Designing a minibinder against the AMP-binding protein of Nocardia brasiliensis

The surface covered by this 72-residue minibinder combines a largely hydrophobic patch of helices and strands, an accessible strand edge, and several polar loops. It belongs to an AMP-binding protein from Nocardia brasiliensis, and the sequence used may represent just one domain.

Target: MARNFADLFEHAVDAMPGRVALLEGGRCRTFAELDARANQLAAFLTSVDIGRGTHVGFQMHNGIETMETLLACFKIRAVPININYRYGVEELRYVYRNADLQALVYHAGYAQAVQHAAARIPLLRHRIVVPDGSADADPPVDAVHYADAVAAGAPARVGVGRSAGGRVMDVCYKHSEL

Starting binder: MFDFSNMKVSPPDEASIAIAKFFRESGDEHEKLLKEYPDDLTDEEKEITALLVEMYRAFAEVLATGNPDALN

Backbone model:
């Protein structure tokens, strides 16, 4: 009967799907959008055997994809772990190994450090890169782009099977600008 | 009400403080809705929004302090 972060959030989604849940630098997520994207990421993680008790790192300086990653982890009972993005390669390698990370979600600006640190960590098999405006290059060979990971997953909630096709409301609280 | 026990939190640094600021500002935006536009919300929506304000701020405090129990 324990409730977690995802249970409160899903209750909010059901009550007010069209309201703004998060704002970041001109970007906006309604509760429905955030829930759907978190469900898609959760489904992707499940498809690669990331689930209950599995350690998933997040190494990002912005919040929307951090929240989507946290929600996805909480929905599937994975363990989200904040990774200090200011660490150099040796510190990252130590933390990735010490935390037994199996997946990592990280901003593109850290890709060189992540690539070097993760190169000799076979347990860290799933690396998901999030664009942050720092590069226009293709994603690293060993990483899945965040948009592709999200697109691969179904937007339905795990275990409930509810459609995300509820009410469609204003994108942002006062107007549709973002 | 908020269960962060599944989250392993590193010691706070400039990075975690920046993310904490993002979540704190998100809480502030929802609190502004409650204070300035209460008639736009049903009683249920007001109650849930108030809980979300607490959630965003609690999460921000966890990131800023490195303590998953920061607001217990």
């Amino acid at each position: 009967m324990a409730r977690n972060f995802a249970d409160l959030f899903e209750h909010a989604v059901d009550a007010m799907p069209g309201r703004v849940a998060l704002l970041e630098g001109g970007r906006c997520r309604t509760f429905a959008e955030l829930d759907a994207r978190a469900n898609q990421l959760a489904a992707f993680l499940t498809s690669v055997d990331i689930g209950r008790g599995t350690h998933v790192g997040f190494q990002m300086h912005n919040g929307i994809e951090t929240m989507e990653t946290l929600l996805a982890c909480f929905k599937i009972r994975a363990v989200p772990i904040n990774i200090n993005y200011r660490y150099g390669v040796e510190e990252l390698r130590y933390v990735y190994r010490n935390a037994d990370l199996q997946a990592l979600v990280y901003h593109a600006g850290y890709a060189q450090a992540v690539q070097h640190a993760a190169a000799r960590i076979p347990l860290l098999r799933h690396r998901i890169v999030v664009p942050d405006g720092s590069a226009d290059a293709d994603p690293p060979v060993d990483a899945v782009h965040y948009a592709d990971a999200v697109a691969a997953g179904a937007p339905a909630r795990v275990g409930v099977g509810r459609s995300a096709g509820g009410r469609v409301m204003d994108v942002c609280y006062k107007h549709s600008e973002l | 009400m908020f269960d962060f026990s599944n989250m392993k939190v590193s010691p706070p640094d400039e990075a975690s403080i920046a993310i904490a600021k993002f979540f704190r500002e998100s809480g502030d935006e929802h609190e502004k809705l409650l204070k300035e536009y209460p008639d736009d919300l049903t009683d249920e929506e007001k109650e849930i929004t108030a809980l979300l304000v607490e959630m965003y701020r609690a999460f921000a405090e966890v990131l800023a302090t490195g303590n998953p129990d920061a607001l217990n």

Every complex described here was modelled, so the structures and binding outcomes are predictions rather than measurements. The starting binder laid two helices across the patch and ran its N-terminal loop along the strand at target P80 to N82. Each mutant was compared with the parent sequence, meaning the best design up to that point, and swaps always refer to binder residues.

1. F22V/H30N was predicted to improve binding and became the parent sequence. In the first helix, F22 had rested against target L22, E24 and G63, whereas the smaller valine kept only E24. H30 had touched target A21 and hydrogen-bonded to the backbone of target V20, while asparagine bonded to target R19. Elsewhere, binder S10 and P11 replaced A15 against target Y85, S16 gained a hydrogen bond to target N84, and binder D40 and L41 let go of target R19. Neither swap can be credited alone.

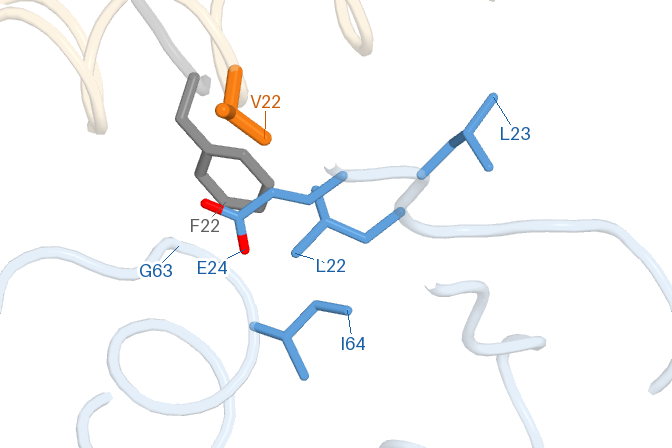
F22V near target L22, E24 and G63, with the old side chain in gray, the new one in orange and target residues in blue. Only one of the repeated predictions is pictured each time, with dashes for its possible hydrogen bonds; only those that persist from model to model count as bonds in the text.

2. F23Y/T49F was strongly disfavored by the calculation, which found no reliable placement for the binder. F23 had nestled among target L22, G63, T66 and M67, and T49, in the second helix, had hydrogen-bonded to target R19. Burying a hydroxyl in a mostly nonpolar site could be costly, as could replacing a small polar partner of arginine with a bulky ring.

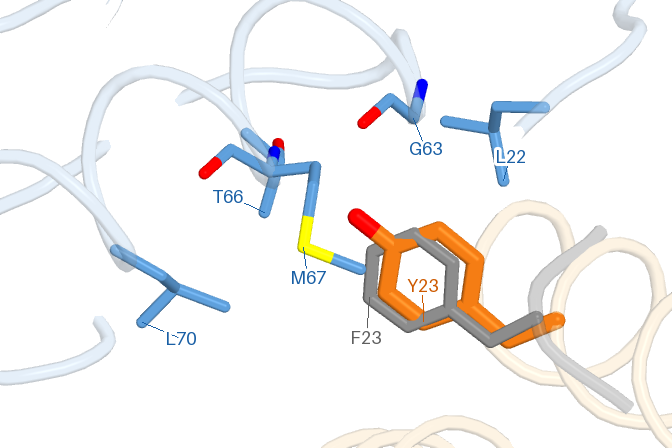
F23Y overlaid on the parent's pose, beside target L22, G63, T66 and M67.

3. Y56F was predicted to impair binding severely. This second-helix tyrosine had leaned on target M67 and hydrogen-bonded to the backbone of target A21, and the mutant gave no convincing complex. Since phenylalanine lacks only the hydroxyl, that bond probably helped fix the helix in position.

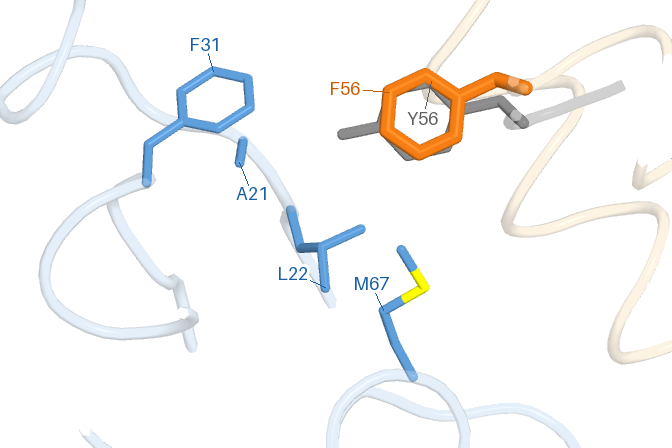
Y56F with target A21, L22, F31 and M67.

4. I48L greatly weakened predicted binding, leaving the binder's position uncertain. From the second helix, I48 had fitted against target H11, A12 and M16. Leucine is similar in size and hydrophobicity but branches one carbon farther out, which suggests that this site reads side-chain shape closely.

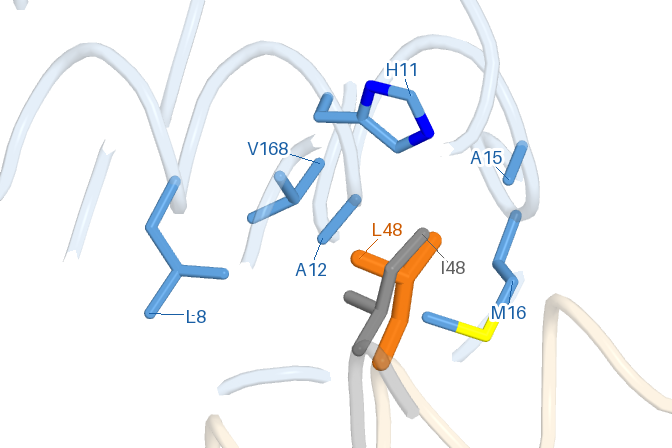
I48L beside target H11, A12 and M16.

5. P11F/A15Q was heavily disfavored, and no dependable pose emerged. P11, in the N-terminal loop, had lain against target Y85, and A15, early in the first helix, against target H61. Losing proline may have loosened the loop, or glutamine may have crowded a close approach to the target. This mutant could not separate the two.

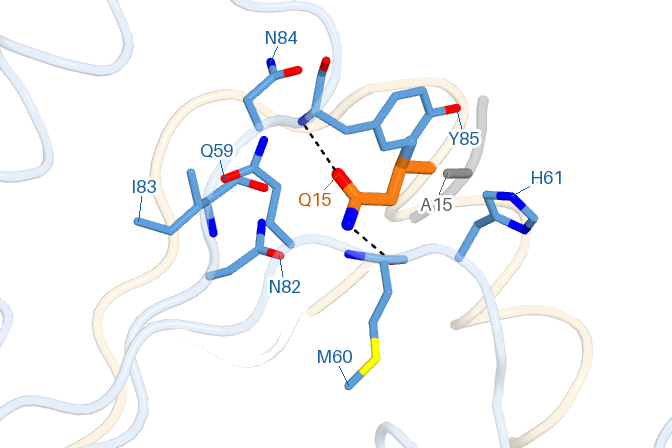
A15Q near target H61, N82, N84 and Y85.

6. E45I was predicted to weaken binding. The second-helix glutamate had contacted target M16, but the binder now docked differently and isoleucine found no lasting partner. A more hydrophobic residue might seem a natural neighbor for methionine, although the flexible, charged glutamate may have better suited a site near target R19.

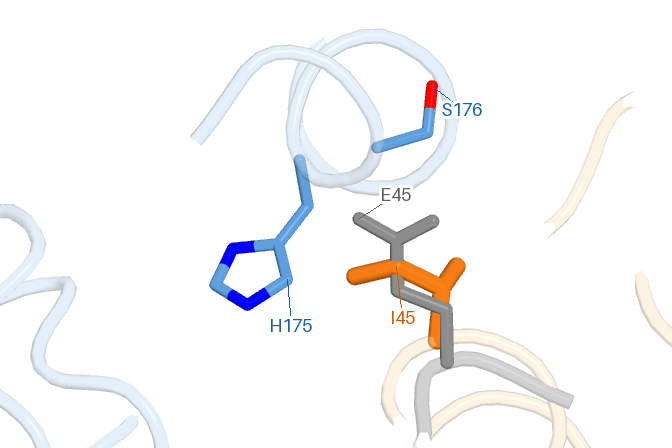
E45I with target H175 and S176, the parent superimposed on the mutant.

7. F59H sharply impaired predicted binding. In the second helix, F59 had sat within the hydrophobic cluster of target F5, M67, L70 and F74, and the mutant could not be placed with confidence. Histidine is smaller and more polar, and those side chains probably offered its nitrogens little in return for leaving water.

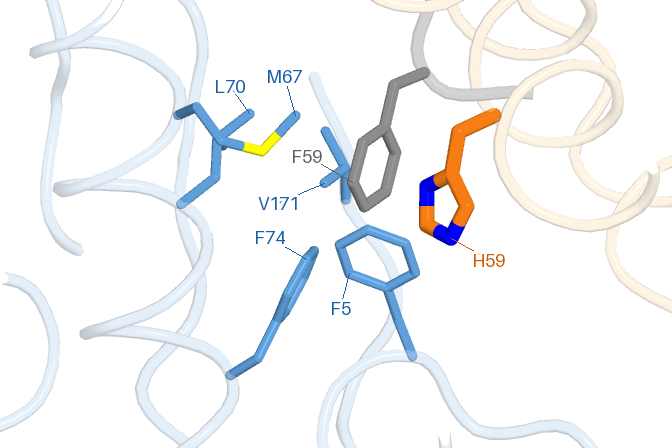
F59H among target F5, M67, L70 and F74.

8. E54R was disfavored by the calculation. The binder adopted a different pose, yet neither residue at this second-helix position touched the target consistently. The contacts do not explain the cost of this charge reversal.

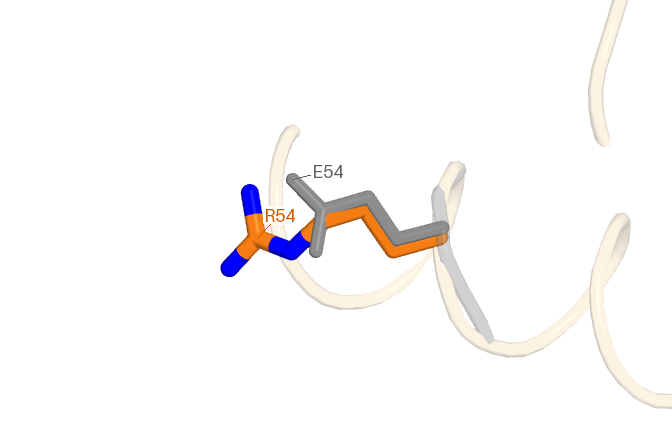
E54R with the parent superimposed on the mutant and no target residue near enough to draw.

9. S10L/T49V was predicted to impair binding. Loop position 10 moved from target Y85 to I81, and position 49 traded its hydrogen bond with target R19 for packing against target M16. Binder M7, K8 and A15 picked up contacts, while P11 and I19 lost some and S16 gave up its bond to target N84. The new nonpolar packing may not have repaid the lost hydrogen bonds, though each swap's share is unknown.

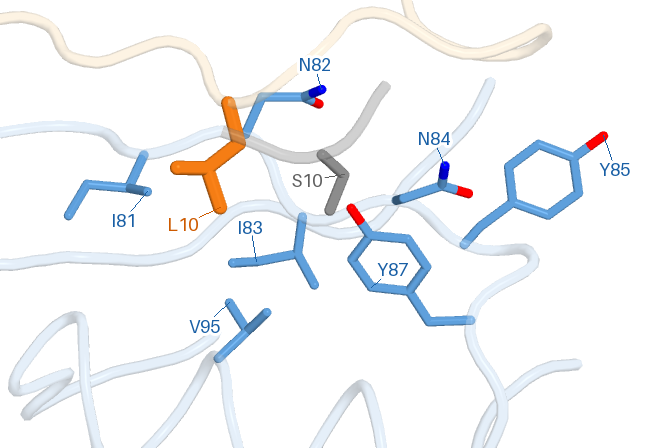
S10L alongside target I81, N82, N84 and Y85.

10. L51E/L63I was predicted to weaken binding drastically, and no credible complex formed. Both leucines lay in the second helix, L51 against target L8 and L63 against target F58. A charge beside leucine is a plausible culprit, but altered branching at position 63 could also have contributed.

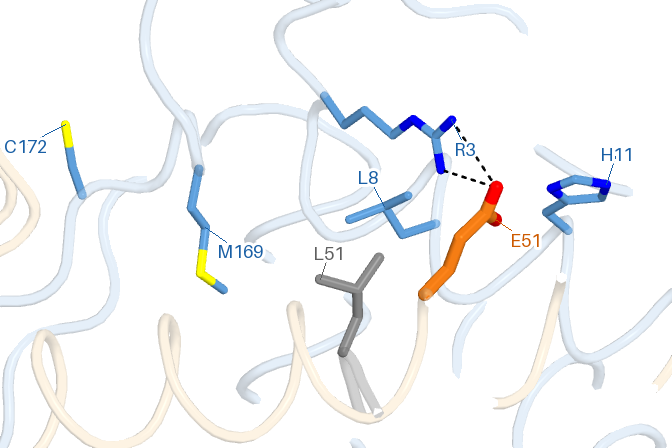
L51E near target R3, L8 and H11.

11. V9S was predicted to strengthen binding and joined F22V/H30N in the parent sequence. The loop valine had only grazed target N82, whereas serine hydrogen-bonded to it. Its neighbors adjusted too: S16 switched its bond from target N84 to N82, and binder E14 and A15 took over from S10 and P11 at target Y85. A small hydroxyl-bearing residue suits an asparagine partner, and it may have helped seat the whole segment.

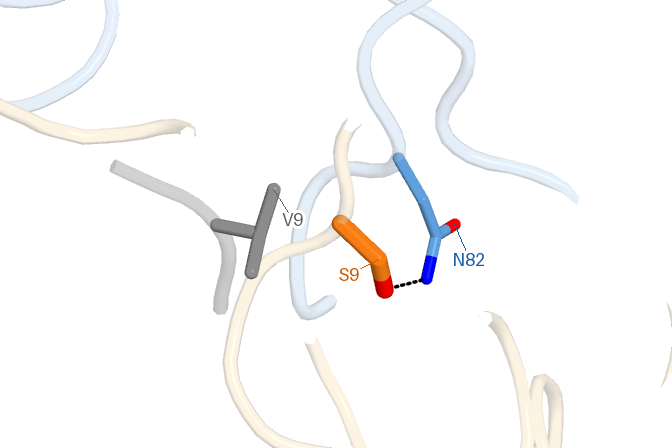
V9S next to target N82.

12. E14P left predicted binding essentially unchanged and was not kept. At the start of the first helix, E14 had made a hydrogen bond to target Y85 and a salt bridge to target R86. Proline rested against both in a shifted pose, with binder F2 and F4 leaving target F5. The salt bridge therefore appeared replaceable, perhaps because proline supplied packing and fits well in a helix's first turn.

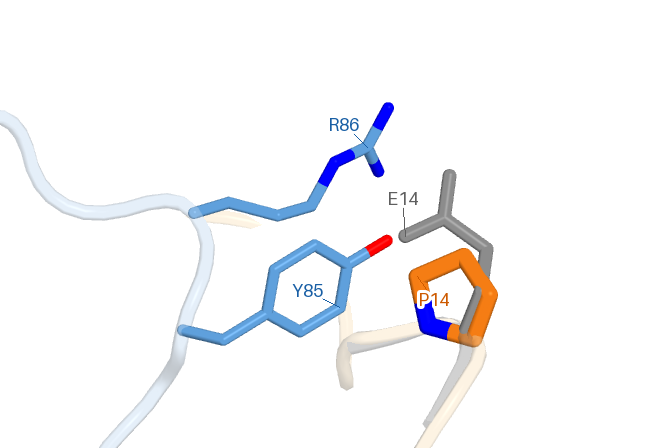
E14P beside target Y85 and R86.

13. D13E was strongly disfavored by the calculation. The loop aspartate had lain against target N84 and Y85 and hydrogen-bonded to the latter's backbone. Glutamate bonded to target N84 instead, in a different binding pose. As the charge was unchanged, the extra methylene probably spoiled a close geometric fit.

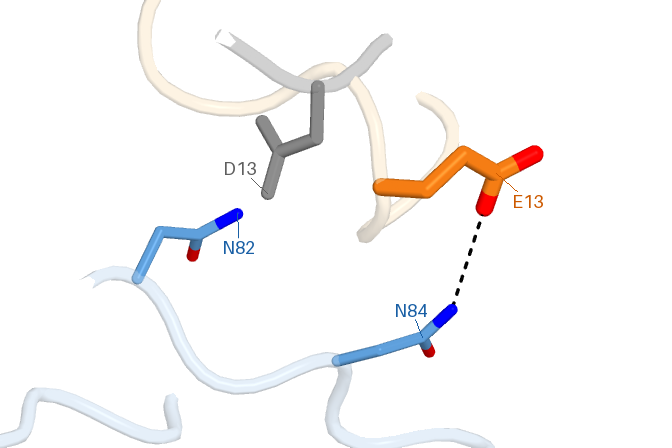
D13E with target N82 and N84, the parent superimposed on the mutant.

14. F23L was predicted to impair binding greatly. Where phenylalanine had spanned target L22, G63, T66 and M67, leucine reached only M67. The binder slid, pulling F2 and F4 off target F5 and breaking the bond from P11's backbone to target N84. This site seemed to need the broad, flat ring, since a smaller hydrophobic residue could not stand in.

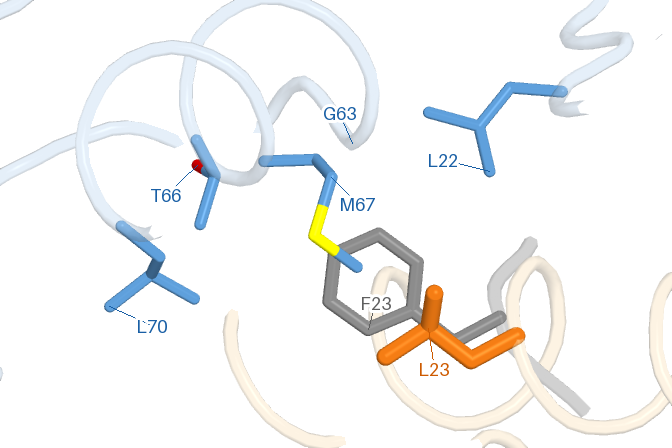
F23L facing target L22, G63, T66 and M67.

15. M1Y made no appreciable difference to predicted binding, so methionine stayed. Both residues merely brushed target A2 and R3, consistent with a chain end that contributed little to the interface.

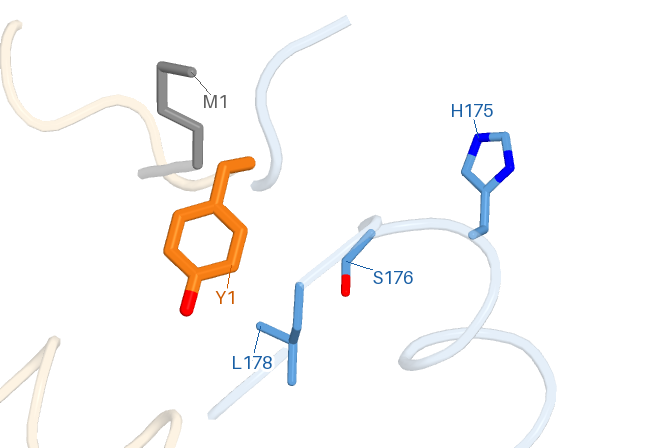
M1Y with target H175, S176 and L178.

16. M55F weakened predicted binding. The second-helix methionine had touched target F5 and L8, and the ring kept F5 but exchanged L8 for target M67. Although binder M7 gained target F58, F4 lost target F5, and F23 lost target G63 and T66. The rigid ring may have disturbed neighboring packing that flexible methionine accommodated.

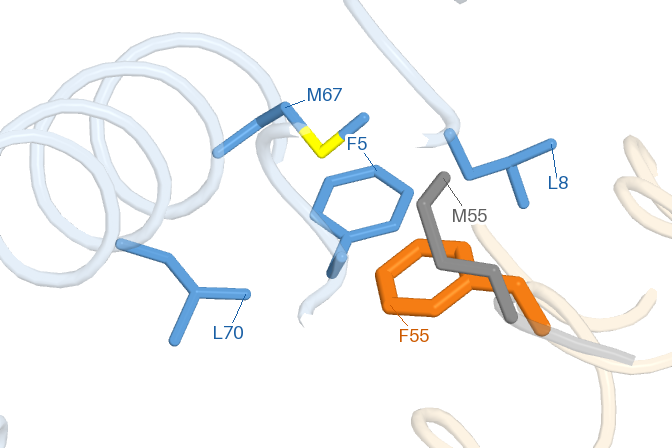
M55F among target F5, L8, M67 and L70.

17. N6G/A15Q was heavily disfavored, yielding no trustworthy pose. N6, in the loop, had only skimmed target F74, V79 and P80, while A15 had tucked against target H61 and Y85. Crowding by glutamine was again a possibility, as was added loop flexibility from glycine.

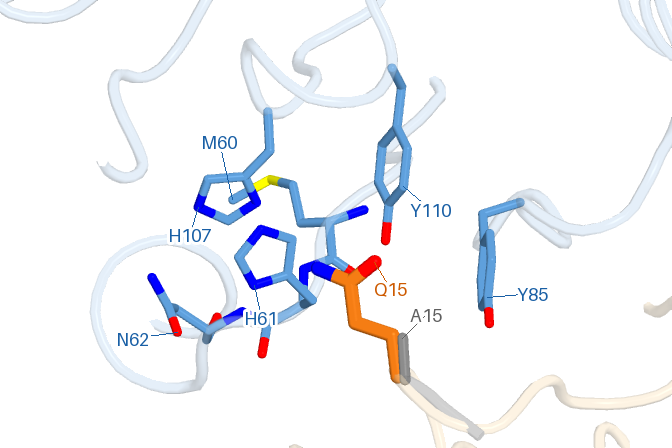
A15Q overlaid on the parent's pose, near target H61, N62 and Y85.

18. N6G alone was roughly neutral in the calculation and was not adopted. Glycine made no lasting contact, so asparagine's light touch on target F74, V79 and P80 seemed dispensable. This points to A15Q as the main problem in the preceding mutant, and possibly in P11F/A15Q, although it was never tried alone.

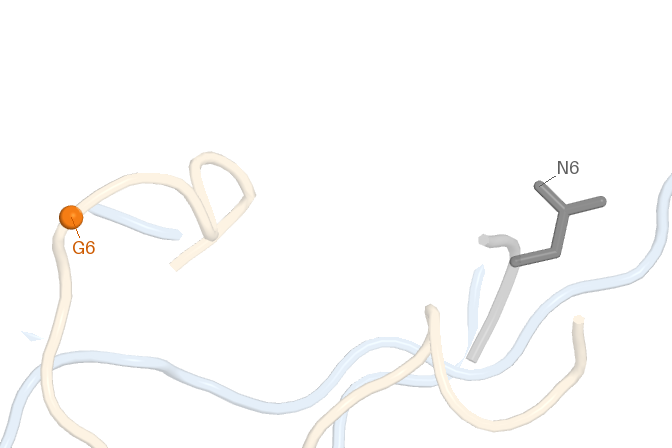
N6G with the parent superimposed on the mutant and no target residue close enough to show.

The best design overall was V9S/F22V/H30N, which had a confidently modelled interface and was predicted to bind far better than the starting binder.

Final binder: MFDFSNMKSSPPDEASIAIAKVFRESGDENEKLLKEYPDDLTDEEKEITALLVEMYRAFAEVLATGNPDALN

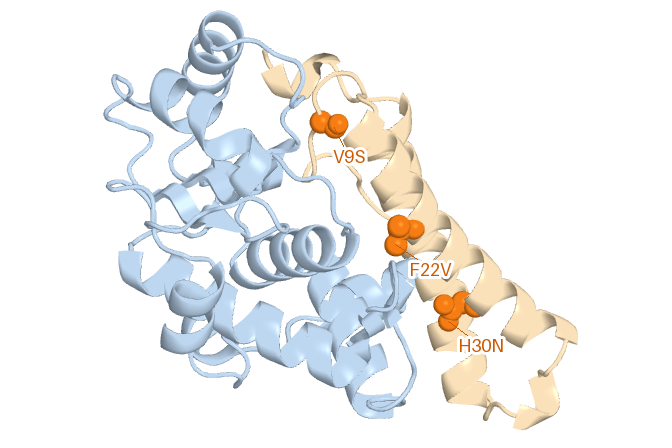
The final complex, with the target in pale blue, the binder in pale orange and the V9S, F22V and H30N side chains as orange spheres.

Against this target, the predictions favored a closely fitted hydrophobic core: phenylalanine at binder position 23 over target L22 and M67, phenylalanine at 59 among target F5, L70 and F74, isoleucine at 48 against target H11, A12 and M16, and flexible methionine at 55. Binder L51, L52 and L63 completed that face, though none was tested alone.

Around the core, they favored well-placed polar groups. Binder Y56 and D13 bonded to the target backbone, S9 to target N82, and N30 and T49 to target R19, while the loop backbone at K8 and S10 paired with the target strand. Binder position 15 appeared to need a small residue, and valine at 22 was favored together with N30. Positions 1, 6 and 14 tolerated the swaps tried. The calculations argued against adding polarity to the core, trading hydrogen bonds for nonpolar bulk along the loop and near target R19, and assuming that conservative swaps such as I48L, Y56F or D13E are safe.